# Reading a minibinder's interface with a Pseudomonas response regulator

The target, a Pseudomonas response regulator or one domain of it: MHAYSGSTAAPSIMIVEDEDLLRELLTEAFSEMGVAVSAVATADDGLTAFEKNTAFDLLVTDVRTPGRMNGWDLAKAVYDQRPNVPIIITSGYSAEQHNNELPPSACFVQKPWSLESLCELAKTLLHGS

The starting binder, 63 residues long: MPRLSAAERAARRASYRRRFLRLRELLRQYLQRNPGDHANERYIEQIYRQVQGRLERLRRAIQ

In silico complex, binder last:
Amino acid sequence: MHAYSGSTAAPSIMIVEDEDLLRELLTEAFSEMGVAVSAVATADDGLTAFEKNTAFDLLVTDVRTPGRMNGWDLAKAVYDQRPNVPIIITSGYSAEQHNNELPPSACFVQKPWSLESLCELAKTLLHGS
Amino acid sequence: MPRLSAAERAARRASYRRRFLRLRELLRQYLQRNPGDHANERYIEQIYRQVQGRLERLRRAIQ
């Protein structure tokens, strides 16, 4: 097992959000922080990018996206292989029930989020990494 | 802060204008697909407010 070698490159965030408006809003907000952003519409695409070794230091994923996987499934897949990558899981305006435990690296934020609060949380998690 | 050339100021304004128009169009499409109702009215209002705030900042940056 090789220890992960940290880079001095700018931190990066992967965003999984199927709503175009919200994806644009998040991408703009995080980019203004000086963070590299990779944004995809579905958890399936997020998993594909992760499996192709797209590096990111923080995952921000909606619970519900089109396709086979939801954000919960993606978060578990990322945790299983990269337990030190923090994860923010967001859910929509309806209450969502989930029987699975959150991975230890994950925290939950209910929409609508305050962009300011979400950015501050992201900064905190990126520094903790 | 260094003084920007006339071409650099024009390019910056054009960039802000494109971002403004894109965000405004995305908001219009979002509201069309997501009419407010009892279950989601507060959520839609919060999204609307945050987008309007960003549109206003972009509008001012175009000046």

The site centers on a target helix where the greasy L21, L22 and L25 lie among the acidic D20, E24, E28 and E32, with E19 just before it. Nearby, a loop carrying K111, P112 and W113 leads into L115. The binder covers this surface with two helices joined by a loop.

Every structure and binding outcome here is computed, not measured. Each trial alters the best design so far and is compared with it.

## 1. L26→Y

Would we regret ordering L26→Y? Probably, as predicted binding is far worse. In the binder's first helix, L26 packs against target D20, L21 and E24. With tyrosine, no reliable pose emerges. The larger ring may be hard to accommodate in this particular design, but there are no new contacts to confirm that.

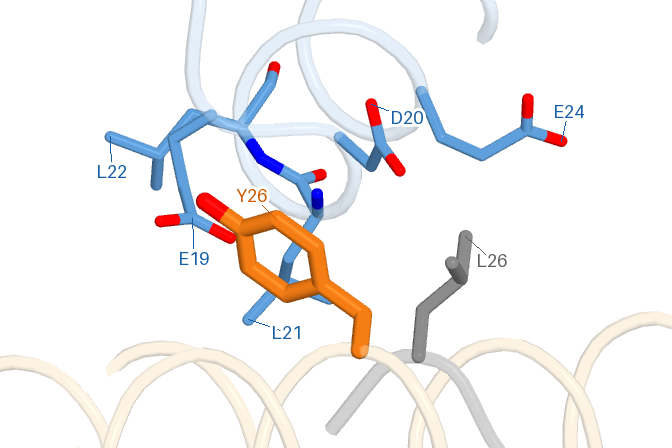
L26→Y overlaid on the earlier pose near target D20, L21 and E24, with the old side chain gray, the new one orange and target residues blue. In every panel, a dashed line is a polar contact in that particular model; only those that persist from model to model count as bonds in the text.

## 2. R22→F and I47→V

What happens if we combine R22→F and I47→V? Predicted binding weakens. Binder R22, in the first helix, forms a salt bridge with target E24, which phenylalanine only grazes. In the second helix, valine keeps isoleucine's contact with target L22. Elsewhere, binder L27 loses target L21, while binder Q46 gains a hydrogen bond to the backbone of target W113. The lost charge pair is a plausible cause, though neither substitution is tested alone.

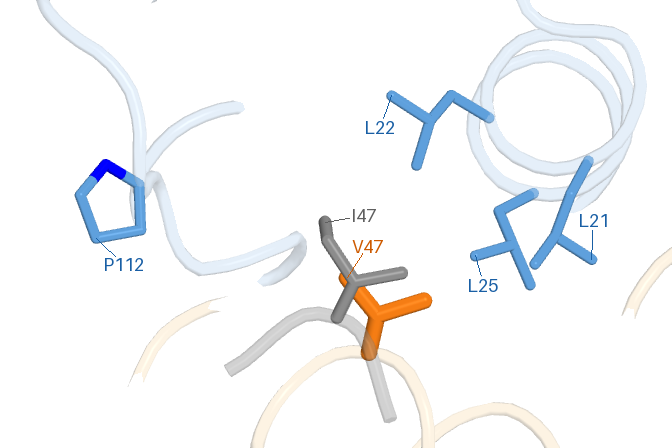
I47→V with target L21, L22, L25 and P112.

## 3. Y43→I and Q46→H

What would you expect from Y43→I with Q46→H? They probably weaken binding greatly, and the model finds no dependable pose. Both positions lie in the second helix, where Y43 rests on target K111 and P112, and Q46 on P112. Isoleucine lacks the flat face that suits a proline ring, but histidine could equally be responsible.

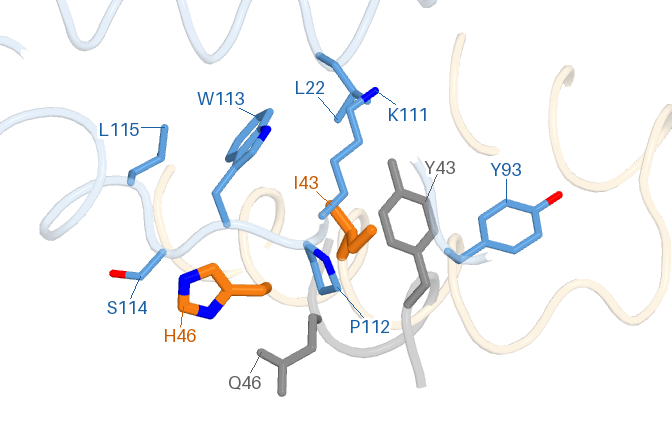
Y43→I and Q46→H overlaid on the earlier pose, near target K111, P112 and W113.

## 4. E45→R

Is E45→R an improvement? No, it is a large predicted step backward, leaving the binder's placement uncertain. E45, in the second helix, has no lasting contact with the target, so the contacts don't explain this. Reversing a charge might disturb the arginine-rich binder itself.

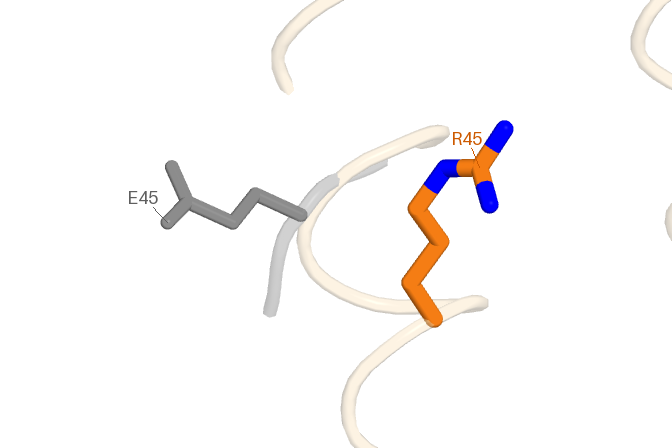
E45→R overlaid on the earlier pose, with no target residue close enough to draw.

## 5. L27→V

Is it correct to say that L27→V outperforms the best design so far? No, it is predicted to fall far short, with no trustworthy pose. Binder L27 reaches from the first helix to target L21. Valine is shorter and less comfortable in a helix, and either property could loosen this hydrophobic contact.

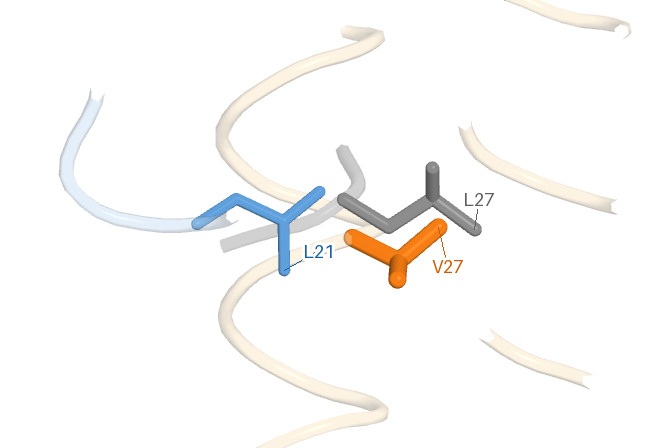
L27→V with target L21.

## 6. N34→A

Up, down or flat: where does N34→A take binding? Up, in the prediction, and we carry it forward. N34, in the binder's loop, only brushes target E19, and alanine makes no steady contact. No new interaction explains the gain, though alanine may help the loop settle.

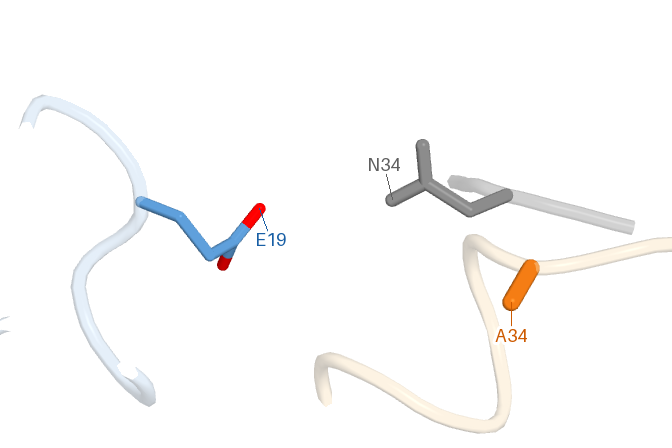
N34→A with target E19.

## 7. V51→A

Would V51→A be an order to regret? Very likely, since computed binding drops sharply. V51, in the second helix, packs on target L21 and L25. Alanine still touches both, while binder L23 shifts from target E24 to L25. Keeping a contact is different from filling a space, and a lone methyl group probably leaves this greasy patch poorly covered.

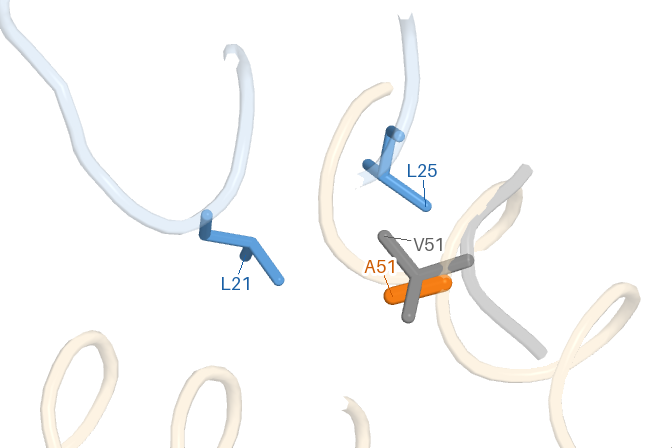
V51→A with target L21 and L25.

## 8. R33→D and A39→G

Where do R33→D and A39→G leave us? With weaker predicted binding. The binder's loop residue R33 forms a salt bridge with target E19. Aspartate loses that contact and carries the same charge as E19. Position 39 has no steady target contact either way, but glycine could loosen the second helix, so the causes cannot be separated.

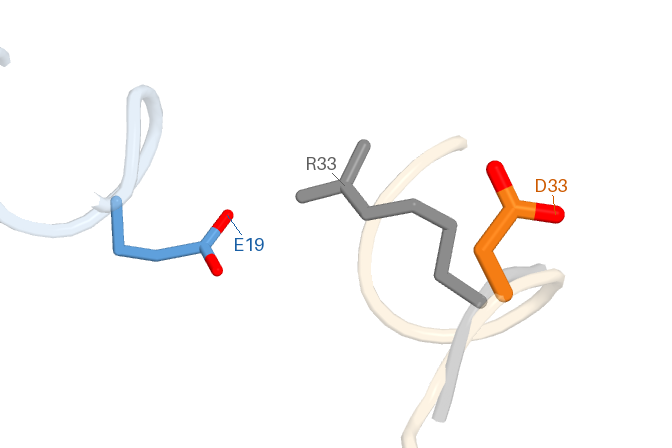
R33→D with target E19.

## 9. R54→W

What do you expect R54→W to do? It probably weakens binding a great deal, and no convincing pose is found. From the second helix, R54 lies along target L25, E28 and A29 and forms a salt bridge with E32. Arginine offers a flexible, greasy stem and a positive tip, a combination that rigid, neutral tryptophan cannot supply.

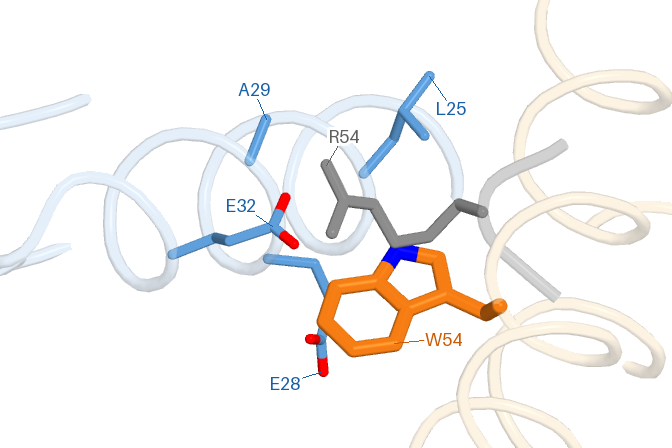
R54→W overlaid on the earlier pose, near target L25, E28, A29 and E32.

## 10. Y30→M

Does Y30→M improve on the best design so far? No, the prediction is a major setback, without a reliable pose. Y30, late in the first helix, covers target E19 and L21. A broad ring with a polar tip may suit this boundary between charge and grease better than a thin, flexible methionine.

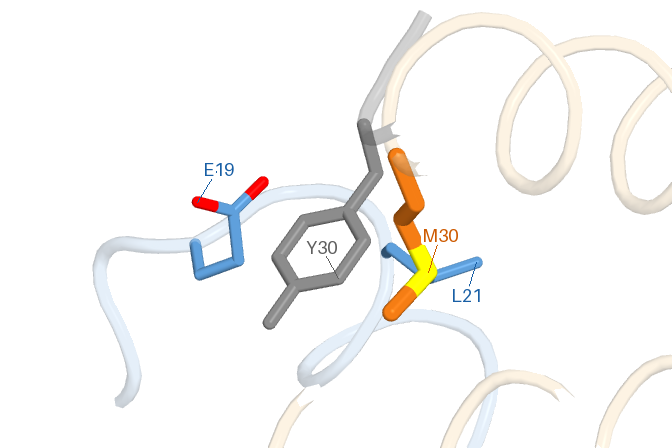
Y30→M overlaid on the earlier pose, near target E19 and L21.

## 11. A39→M

Can we say that A39→M comes out ahead? No, it underperforms in the model. Neither side chain holds a steady target contact from this spot early in the second helix, so the contacts offer no explanation.

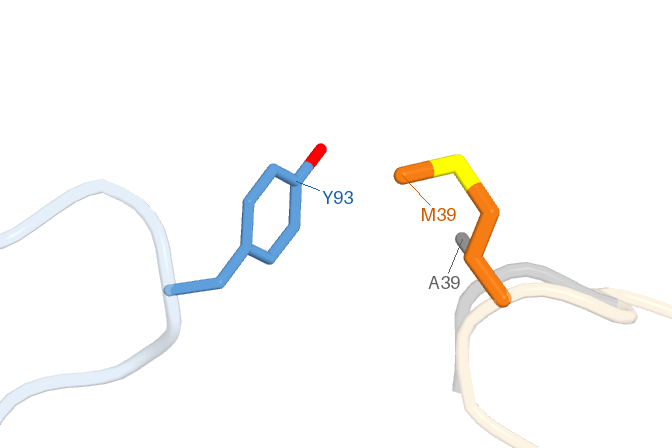
A39→M with target Y93.

## 12. L26→I and R33→I

Up, down or flat for L26→I with R33→I? Far down, by prediction, and the pose is unresolved. Isoleucine reshapes the side chain that packed on target D20, L21 and E24. At binder position 33, it removes the charge that paired with target E19. Either change could matter.

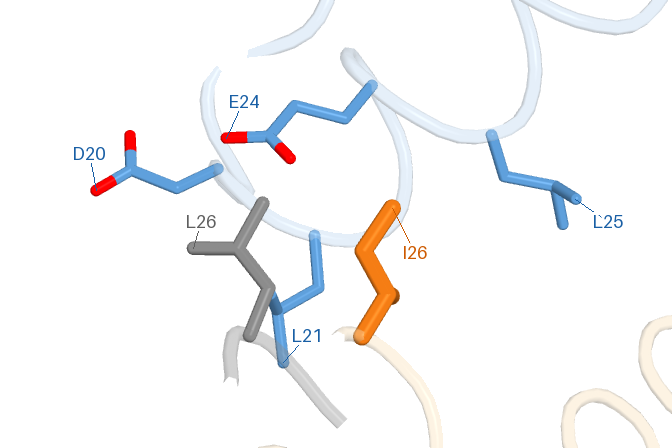
L26→I with target D20, L21, E24 and L25.

## 13. A39→L

Would we be sorry to have ordered A39→L? Probably, because modelled binding worsens. Leucine, like alanine, finds no steady target partner. Farther along the helix, binder Q50 loses its hydrogen bond to the backbone of target W113, and binder R54 leaves target L25. Taken with methionine, this suggests that bulk here hinders the helix's seating.

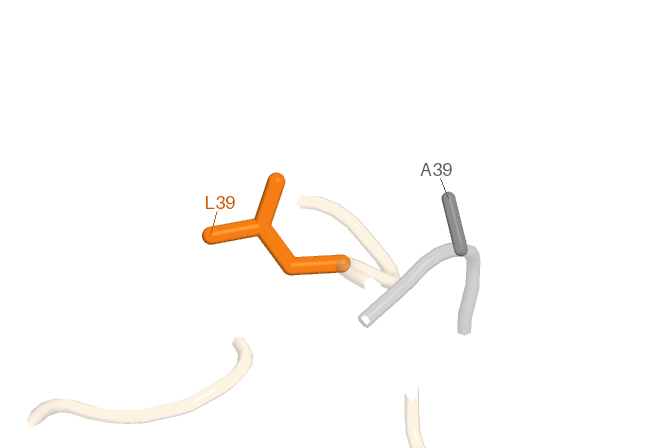
A39→L with the old binder overlaid on the new pose, and no target residue close enough to draw.

## 14. Y43→F

What happens if we go with Y43→F? Predicted binding improves, and the substitution joins N34→A. Phenylalanine keeps tyrosine's contacts with target K111 and P112 and adds W113. Binder L23 and I47 now reach target L25, and binder I44 reaches target L21.

There are losses too: binder L26 leaves target D20, binder I47 leaves target L22, and binder Q50 loses its hydrogen bond to target W113. Dropping the hydroxyl may let the ring sit more snugly against the loop, with the surrounding packing adjusting to it.

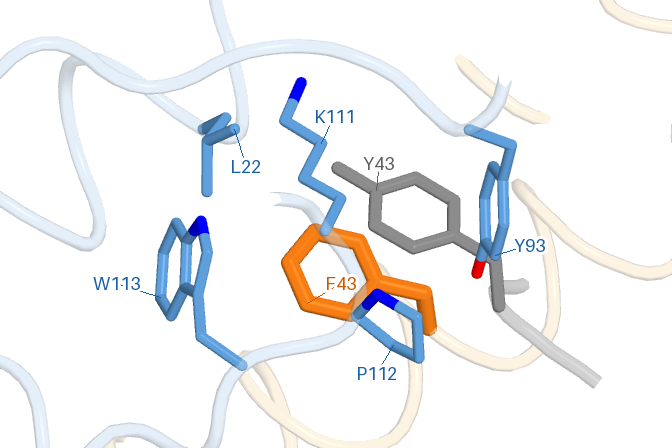
Y43→F with target L22, Y93, K111, P112 and W113.

## 15. L26→Y and H38→E

What would you expect of L26→Y together with H38→E? They probably strengthen binding, and both are kept. Binder L26 now touches only target L21 and E24, and tyrosine extends the contact to D20 again. Binder L23 also gains target E28. Position 38, in the second helix, has no steady target contact before or after.

L26→Y fared very badly in trial 1, so its effect depends on context. N34→A, Y43→F or H38→E may have made the difference, and neither member of the present pair can take the credit alone.

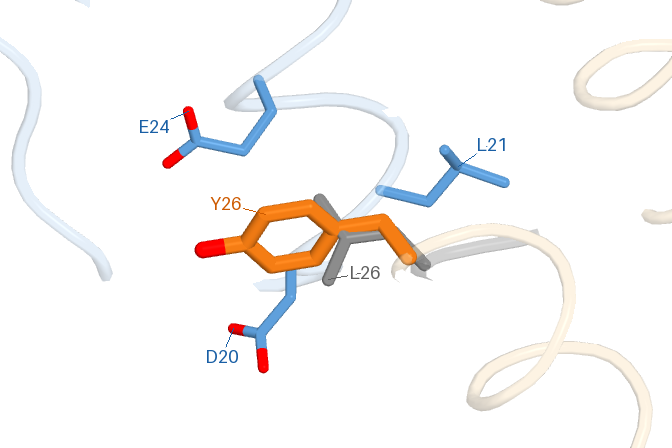
L26→Y with target D20, L21 and E24.

## 16. E41→A and Q46→E

Is E41→A with Q46→E a step forward? No, it is predicted to be a long step back, with no dependable pose. Neither second-helix position holds a steady target contact at this stage, so the cause is unclear. A new negative charge at 46 might be unwelcome near an acidic target, or E41 might support the binder's fold.

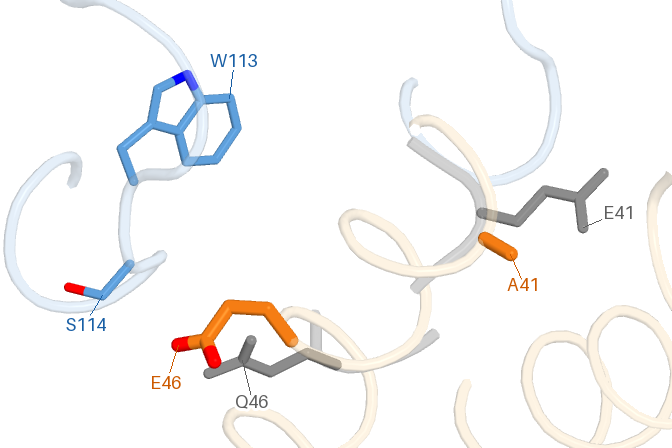
Q46→E and E41→A with target W113 and S114.

## 17. N40→M

Is it fair to say that N40→M beats the best design so far? No, it does far worse in the prediction. N40, early in the second helix, lightly touches target Y93 and K111. Methionine packs on K111, but the binder adopts a different pose. The longer side chain may gain its contact at the expense of the overall fit.

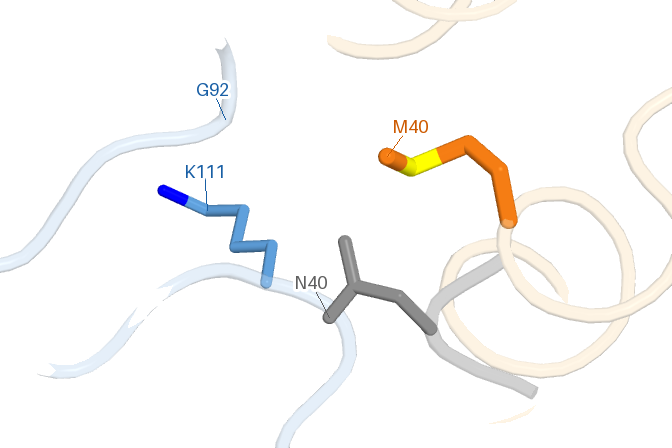
N40→M with the old binder overlaid on the new pose, near target G92 and K111.

## 18. L58→F

Up, down or flat for L58→F? Flat, as computed, so leucine stays. Both side chains pack on target E32 from late in the second helix. This edge of the site seems to have room for a ring without rewarding it.

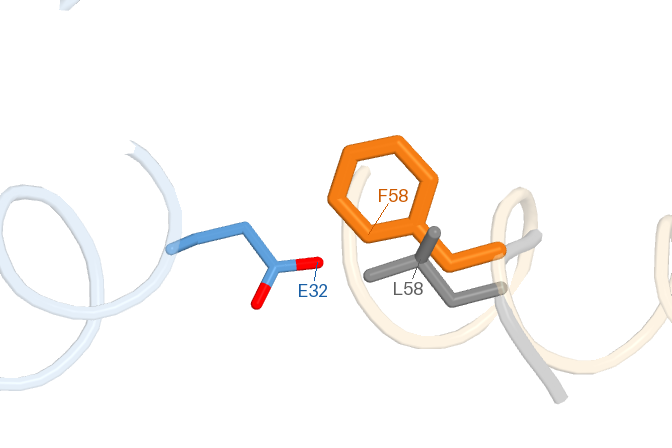
L58→F with target E32.

## 19. E56→R

Would we regret ordering E56→R? Not really, as predicted binding is about the same, and glutamate stays. Neither residue makes steady target contact from this second-helix position. Unlike at position 45, a charge reversal is tolerated here.

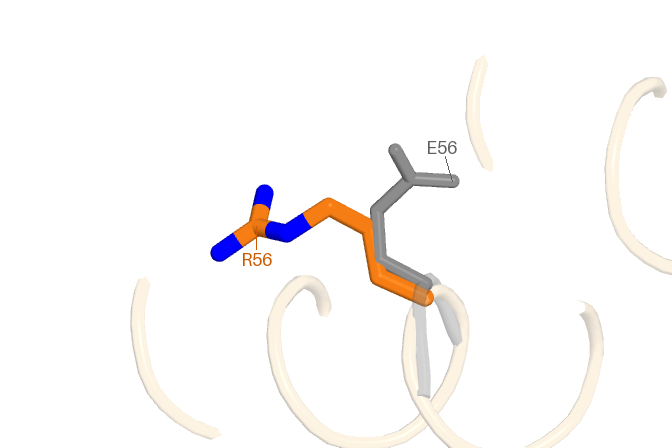
E56→R, with no target residue close enough to draw.

## What the predictions favor

The best design overall comes from trial 15 and carries L26→Y, N34→A, H38→E and Y43→F. It is predicted to bind far better than the start, with a confidently modelled interface.

Its sequence: MPRLSAAERAARRASYRRRFLRLREYLRQYLQRAPGDEANERFIEQIYRQVQGRLERLRRAIQ

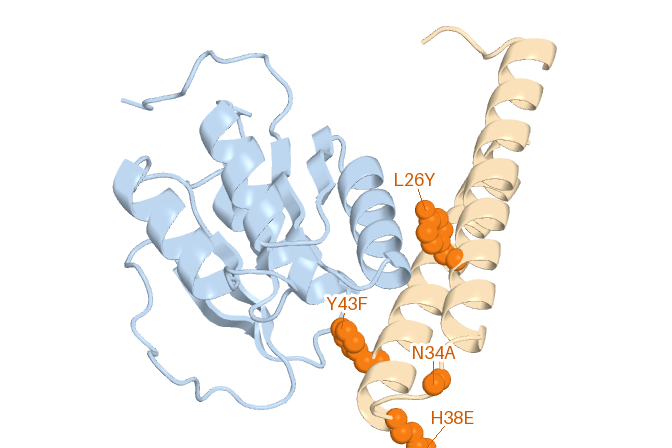
The final complex, with the target pale blue, the binder pale orange and side chains that differ from the start as orange spheres.

The predictions favor a well-filled hydrophobic center. Binder L23, Y26, L27, Y30, I44, I47, Y48 and V51 together cover target L21 and L25. Shrinking position 27 or 51 is costly, as is trading the ring at 30 for methionine. Phenylalanine at 43 suits target K111, P112 and W113, while tyrosine at 26 is favored only in the later context.

Around that center, the modelled interface pairs arginines with acids: binder R19 with target E28 and E32, R22 with E24, and R33 with E19. Substitutions at 22 and 33 score poorly, though always alongside another change. Binder R54 ends up against target L115, and replacing it with tryptophan was strongly disfavored in an earlier design.

Finally, the predictions favor alanine at binder positions 34 and 39, with A39 ending up packed on target Y93 and hydrogen-bonded to it through the backbone. They argue against long hydrophobic side chains at 39 or 40, and against reversing the charge at 45, even though that position makes no steady contact with the target.